Student: The target is a DUF3499 family protein from Actinomycetes.

Target sequence: MERLCTKGRCKQPAEYSLTYDYEDKLAVLGPLSPQPESLAHDLCRKHAVGFVSPQGWQQLRHIDLTND

Starting antibody Fv: VH: QVQLVQSGAEVKKPGASVKVSCKASGYDFEYSFMHWVRQAPGQGLEWMGYIYPYFEDIKYNEKFKGKATMTSDTSASTAYMELSSLRSDDTAVYYCARFALASGRLKAYWGQGTTVTVSS VL: DIVMTQSPSTLSASVGDRVTITCKASQSISSELAWYQQKPGKAPKLLISDATSLQSGVPSRFSGSGSGTEFTLTISSLQPDDFATYFCQQHYTPPMTFGQGTKLEIK

Computed backbone of the complex, before any changes:
Amino acid sequence: MERLCTKGRCKQPAEYSLTYDYEDKLAVLGPLSPQPESLAHDLCRKHAVGFVSPQGWQQLRHIDLTND
Amino acid sequence: QVQLVQSGAEVKKPGASVKVSCKASGYDFEYSFMHWVRQAPGQGLEWMGYIYPYFEDIKYNEKFKGKATMTSDTSASTAYMELSSLRSDDTAVYYCARFALASGRLKAYWGQGTTVTVSS
Amino acid sequence: DIVMTQSPSTLSASVGDRVTITCKASQSISSELAWYQQKPGKAPKLLISDATSLQSGVPSRFSGSGSGTEFTLTISSLQPDDFATYFCQQHYTPPMTFGQGTKLEIK
């Protein structure tokens, strides 16, 4: 099955994986993991680029989103 | 200015349900956690859970799983909490709250509270 | 769950007194502790965050201290407006538990 973006009702193919953790106040955006993970959000480029971490949280990116 | 405005007081009979709303303004609703806290008459504060609207991710306090259902509507900047199968011990004031970090420090914004009374 | 234990449950004091309220966490919460004031029929008001950080508009007679598992709220010279119930809250990890509260009453 094709992995799809999990943001709302989006149907675009997923290209990125986002995790966040309230305890660490950290959001991490990286390449799509090799396997689906229940604790991660699979995102298309639009929603990966558009993601804004909660106010005051750190955001780490393990990928460059500025190039298509 | 951050504001959280809750729906009005409710009187319900046992077995009914109630849905409390919390309309937010003054910040980016979609990218901020909304928490719910209850206070029974003469009692302390109990954290009920949070929702993160962007993903609709919810974490419930175990005590309220099956009792409370949290949802959000990003287009209306409104969070909801529904209580099912109401009992007299569900009588309380229910608050929505935003616990956010500004410059690494907690800022807390509370709704005015919604009194839910459950009586025969 | 991190249990927050406040003491005392009730505190009687006079205007001008120095009062101290303590809050103990069942495990370390670093410095992620908040203090709230609540008056009847009102939502809690944040006084102090991160154990020691006084919120804007809160009088300087309020101060907080502590880290790890033991925390203290101090009011250096009690005023009539300070008679209320005070709660601690850990904001380290969900569930975001609260202390049982301390009712500060006029003597």

Tutor: The structures and outcomes we discuss are a model's predictions, plausible but untested by experiment.

Student: Numbering sequentially along each chain, what happens on changing heavy-chain tyrosine 50 to arginine?

Tutor: This CDR-H2 tyrosine rests against the target's Tyr22. The variant comes out behind in the prediction, with no reliable placement on the target. A charged side chain probably suits that aromatic neighbor less well. The starting design remains our baseline.

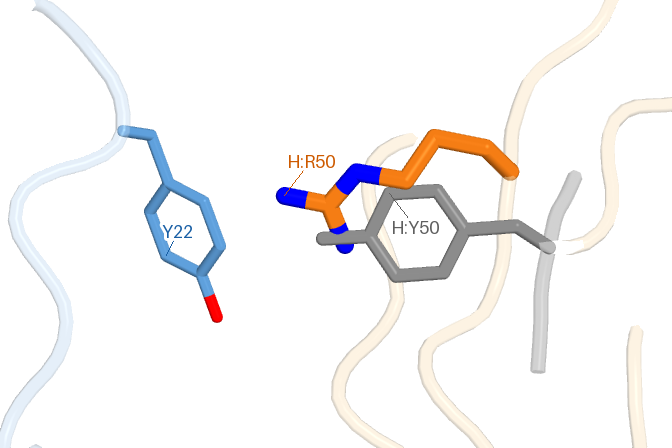
Heavy-chain tyrosine 50 (gray) to arginine (orange), with target Tyr22 (blue). Throughout, dashed lines are the polar contacts of just the one model drawn; the text follows the consensus of the predictions, so the two can differ.

Student: What about heavy-chain phenylalanine 33 to tyrosine with light-chain histidine 91 to tryptophan?

Tutor: Phe33, in CDR-H1, nestles among the target's Tyr20, Tyr22, Pro54 and Trp57, while His91, in CDR-L3, grazes target Lys25. The pair is computed to be unfavorable, and its contacts are uncertain. Both replacements are larger, so either might crowd the interface.

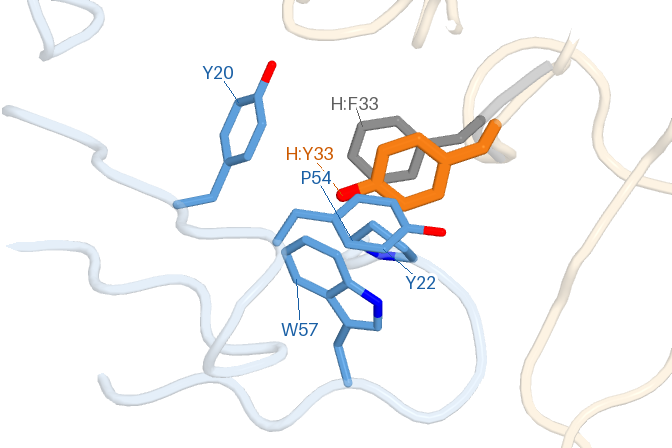
Heavy-chain phenylalanine 33 to tyrosine, overlaid on the baseline pose with target Tyr20, Tyr22, Pro54 and Trp57.

Student: And heavy-chain phenylalanine 55 to asparagine with light-chain methionine 96 to arginine?

Tutor: Phe55, in CDR-H2, covers the target's Leu18, Tyr20, His41, Leu43 and Phe51. Met96, in CDR-L3, touches target Tyr22. This is a poorer predicted binder, without a dependable pose. Both changes put polar groups against largely nonpolar surfaces, a likely cost, though their effects can't be separated.

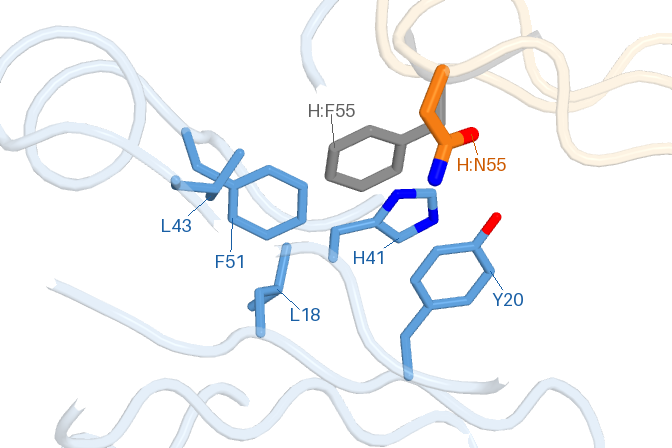
Heavy-chain phenylalanine 55 to asparagine, overlaid on the baseline pose with target Leu18, Tyr20, His41, Leu43 and Phe51.

Student: How does heavy-chain tyrosine 50 to methionine fare?

Tutor: This again replaces the ring beside target Tyr22, and the prediction is about level. Methionine keeps that contact, although heavy-chain His35 loses its hydrogen bond and packing with the same tyrosine. A flexible nonpolar side chain seems an adequate substitute, but the baseline keeps Tyr50.

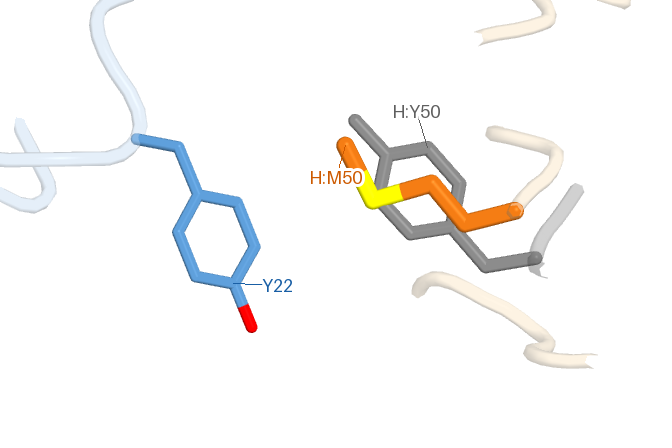
Heavy-chain tyrosine 50 to methionine, beside target Tyr22.

Student: What of heavy-chain phenylalanine 99 to valine and leucine 101 to isoleucine?

Tutor: Both lie in CDR-H3, where Phe99 brushes target Tyr22 and Leu101 lies against target Lys25 and Gly56. The variant comes out behind, and the model can't place it with confidence. Both new residues branch close to the backbone, which might disturb the loop's shape.

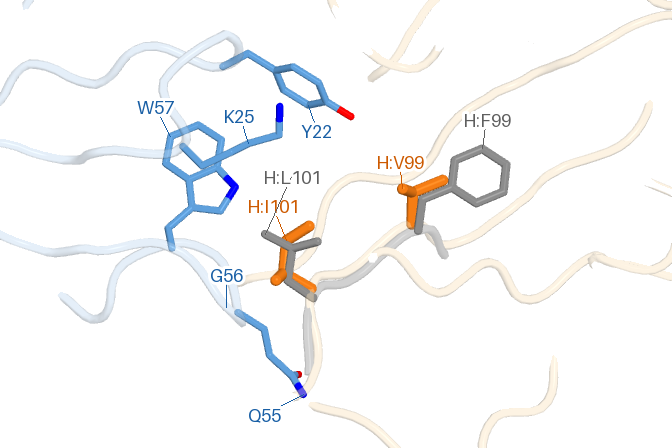
Heavy-chain phenylalanine 99 to valine and leucine 101 to isoleucine, with target Tyr22, Lys25, Gln55, Gly56 and Trp57.

Student: And heavy-chain alanine 102 to glycine?

Tutor: This CDR-H3 alanine only skims target Gln55. The computed result is essentially unchanged. Glycine makes no lasting contact, suggesting the methyl group contributes little. The alanine stays.

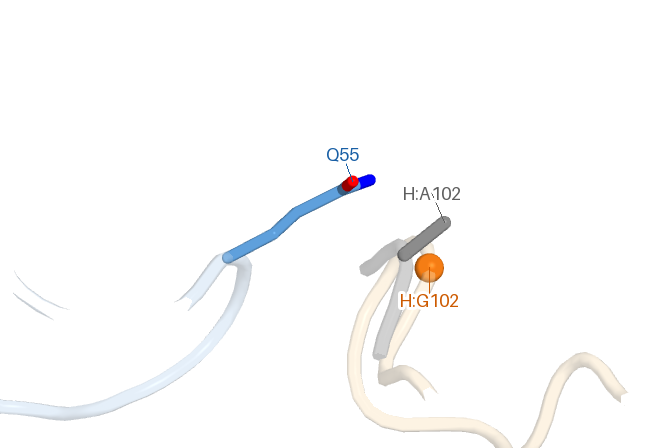
Heavy-chain alanine 102 to glycine, near target Gln55.

Student: What about heavy-chain histidine 35 to tryptophan and tyrosine 54 to valine?

Tutor: His35, in CDR-H1, touches and hydrogen-bonds to target Tyr22. Tyr54, in CDR-H2, meets the target's Lys7 and Phe51 and hydrogen-bonds to its His47 backbone. Together the changes are computed to be unfavorable, leaving the pose unresolved. Valine cannot make that side-chain hydrogen bond, and tryptophan may be too bulky; either could be responsible.

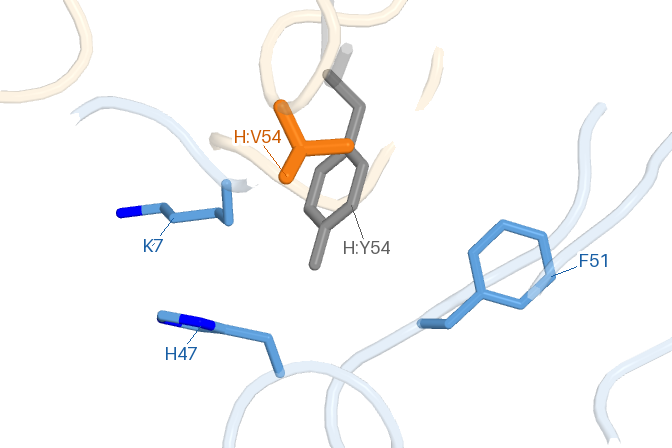
Heavy-chain tyrosine 54 to valine, with target Lys7, His47 and Phe51.

Student: How about heavy-chain tyrosine 31 to asparagine?

Tutor: This CDR-H1 tyrosine leans on Phe51 and Val52 in a target loop. The variant comes out far ahead in the prediction and becomes the baseline. Asn31 keeps only the Val52 contact, while heavy-chain Leu101 gains a hydrogen bond from its backbone to target Gln55. The smaller side chain may let that target loop settle better against the antibody.

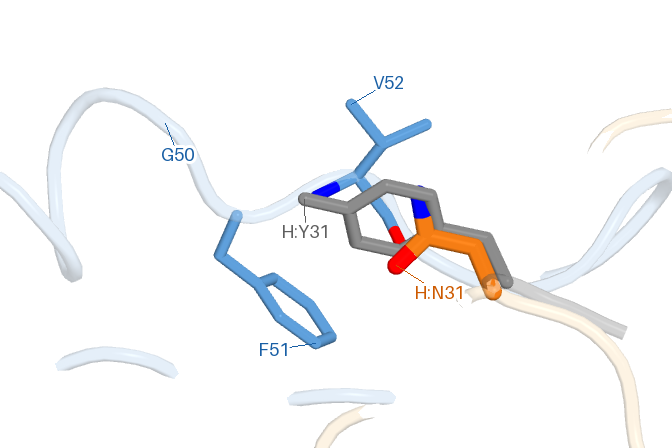
Heavy-chain tyrosine 31 to asparagine, with target Gly50, Phe51 and Val52.

Student: What does heavy-chain phenylalanine 55 to methionine do?

Tutor: Phe55 is the ring over the target's Leu18, Tyr20, His41, Leu43 and Phe51. Replacing it gives a far poorer predicted binder, with no trustworthy pose. Since methionine is also nonpolar, this mostly strand-built patch probably needs the ring's broad, rigid shape too.

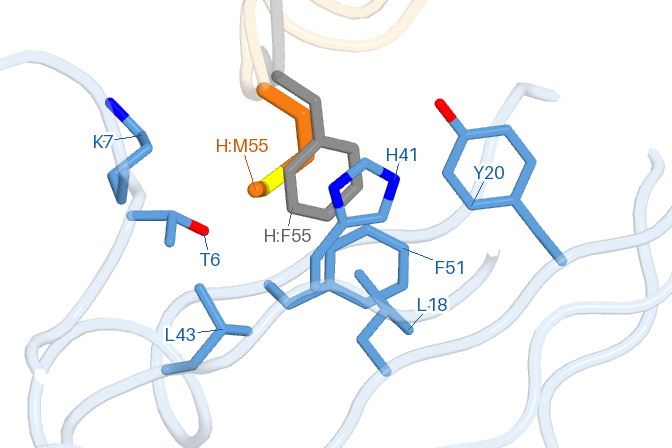
Heavy-chain phenylalanine 55 to methionine, with target residues including Leu18, Tyr20, His41, Leu43 and Phe51.

Student: And light-chain threonine 52 to serine?

Tutor: This CDR-L2 threonine has no consistent contact with the target. The variant roughly ties with the baseline, which stands. Serine is equally uninvolved, probably explaining the tie. Heavy-chain Phe55 loses touch with target Leu43, at no apparent cost.

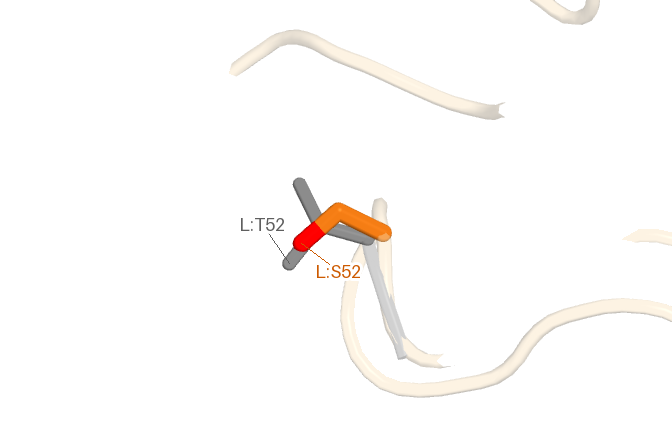
Light-chain threonine 52 to serine, with no target residue near enough to show.

Student: What about heavy-chain glutamate 30 to aspartate and tyrosine 50 to tryptophan?

Tutor: Glu30, in CDR-H1, forms a salt bridge with target Lys7, and Tyr50 adjoins target Tyr22. The pair is computed to be strongly unfavorable. The shorter Asp30 loses the bridge, while Trp50 still meets Tyr22. Light-chain Tyr92 loses its hydrogen bonds to target Glu23 and Lys25, and light-chain Pro94 leaves Tyr22. In exchange, heavy-chain Tyr52 reaches target Phe51 and light-chain Thr93 hydrogen-bonds to Glu23. Tryptophan's bulk may shift the target against the light chain, but neither change is isolated.

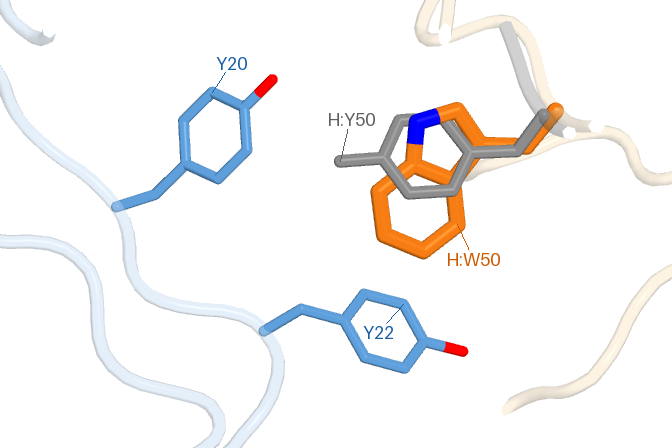
Heavy-chain tyrosine 50 to tryptophan, with target Tyr20 and Tyr22.

Student: And heavy-chain histidine 35 to aspartate with aspartate 57 to serine?

Tutor: His35 hydrogen-bonds to target Tyr22, and Asp57, in CDR-H2, to target Tyr20 and His41. This variant falls far behind in the prediction, and its placement is unclear. Both replacements are shorter and may fail to reach those partners.

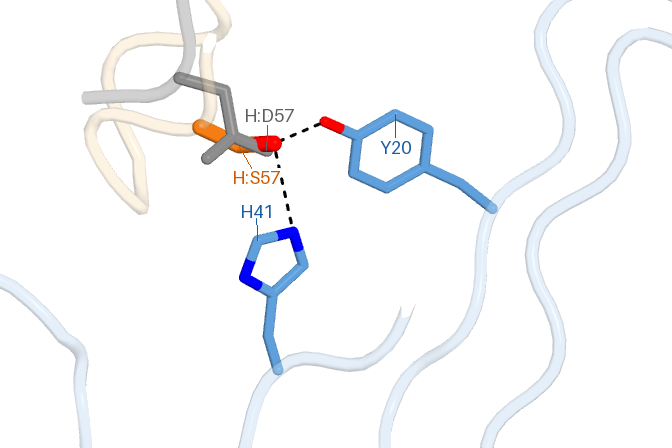
Heavy-chain aspartate 57 to serine, with target Tyr20 and His41.

Student: How do light-chain threonine 52 to serine and proline 94 to leucine fare together?

Tutor: Thr52 lacks a steady partner, while Pro94, in CDR-L3, touches target Tyr22. This is a better predicted binder, and both changes join the baseline. Leu94 keeps the Tyr22 contact and adds a hydrogen bond from its backbone to target Glu23. Light-chain Thr93 also bonds to Glu23 as light-chain Tyr92 largely lets go, and light-chain Glu32 loses its salt bridge to target Lys25. Serine alone made little difference, so leucine probably supplies the gain, perhaps because it has the backbone NH that proline lacks.

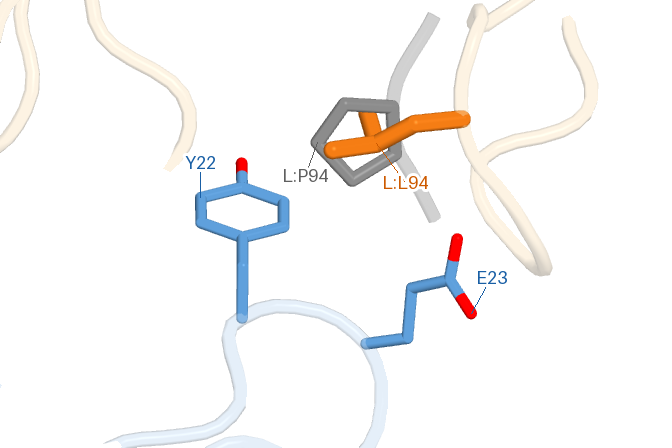
Light-chain proline 94 to leucine, with target Tyr22 and Glu23.

Student: What about heavy-chain glutamate 30 to threonine with light-chain tyrosine 92 to glutamine?

Tutor: Glu30 pairs with target Lys7, and Tyr92 now only grazes target Glu23. The prediction hardly moves, so the baseline stays. Thr30 loses the salt bridge, and Gln92 remains marginal. Heavy-chain Asn31 trades packing against target Val52 for a hydrogen bond to its backbone, heavy-chain Phe55 swaps target Tyr20 for Lys7, and light-chain Thr93 touches Glu23 without hydrogen bonding. The bridge seems dispensable here, though these shifts may compensate.

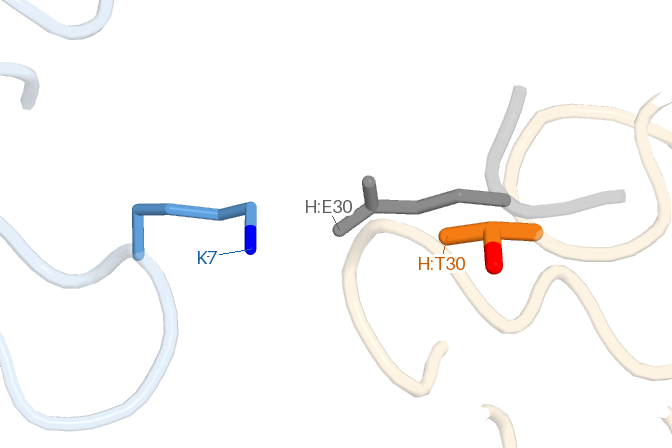
Heavy-chain glutamate 30 to threonine, near target Lys7.

Student: And heavy-chain tyrosine 52 to phenylalanine with tyrosine 54 to leucine?

Tutor: In CDR-H2, Tyr52 sits against target Tyr20 and Pro54, while Tyr54 engages target Lys7, Phe51 and the His47 backbone. The variant comes out far behind, with no clear bound arrangement. Both hydroxyls and one ring are gone. Losing the hydrogen bond to His47 is a plausible cause, but the change at 52 may also matter.

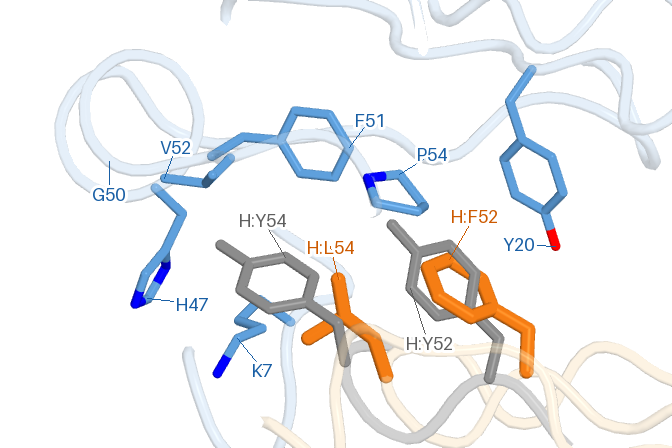
Heavy-chain tyrosine 52 to phenylalanine and tyrosine 54 to leucine, with target residues including Lys7, Tyr20, His47, Phe51 and Pro54.

Student: Which design is best overall?

Tutor: The one with heavy-chain Asn31 and light-chain Ser52 and Leu94. It comes out far ahead of the start in the prediction, with moderate confidence in its interface.

Its sequence: VH: QVQLVQSGAEVKKPGASVKVSCKASGYDFENSFMHWVRQAPGQGLEWMGYIYPYFEDIKYNEKFKGKATMTSDTSASTAYMELSSLRSDDTAVYYCARFALASGRLKAYWGQGTTVTVSS VL: DIVMTQSPSTLSASVGDRVTITCKASQSISSELAWYQQKPGKAPKLLISDASSLQSGVPSRFSGSGSGTEFTLTISSLQPDDFATYFCQQHYTLPMTFGQGTKLEIK

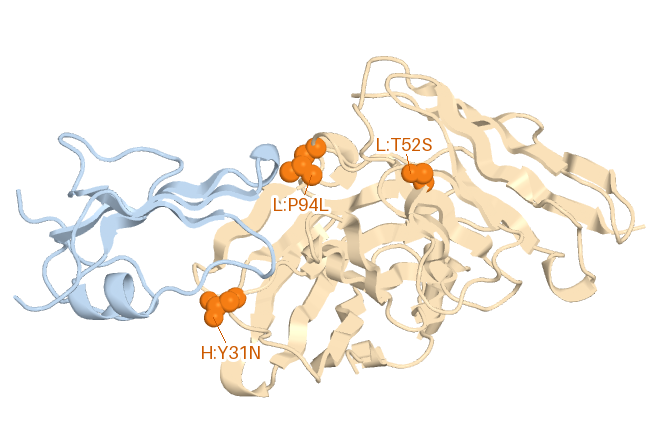
The final complex, with the target pale blue, the antibody pale orange and side chains that differ from the start as orange spheres.

Student: So what does this target want from a binder?

Tutor: The predictions favor aromatic cover for the target's nonpolar surface around Tyr20, Phe51 and Pro54, supplied by heavy-chain Phe33, Tyr52, Tyr54 and Phe55. The case is clearest for Phe55, since the others change only in pairs. Around target Tyr22, they favor uncharged packing from heavy-chain tyrosine or methionine 50 and light-chain Leu94 and Met96.

They also favor compact asparagine over tyrosine at heavy-chain 31, and a backbone at light-chain 94 that can bond to target Glu23. Heavy-chain His35 and Asp57 look worth keeping as hydrogen-bond partners for target Tyr22, Tyr20 and His41, while heavy-chain Arg98 and the Leu101 backbone hold target Gln55. The salt bridges appear less important.

The predictions argue against arginine at heavy-chain 50 and against removing the ring at heavy-chain 55. Less certainly, because those changes come in pairs, they disfavor extra bulk or charge around target Tyr22 and branching near the backbone at heavy-chain 99 and 101.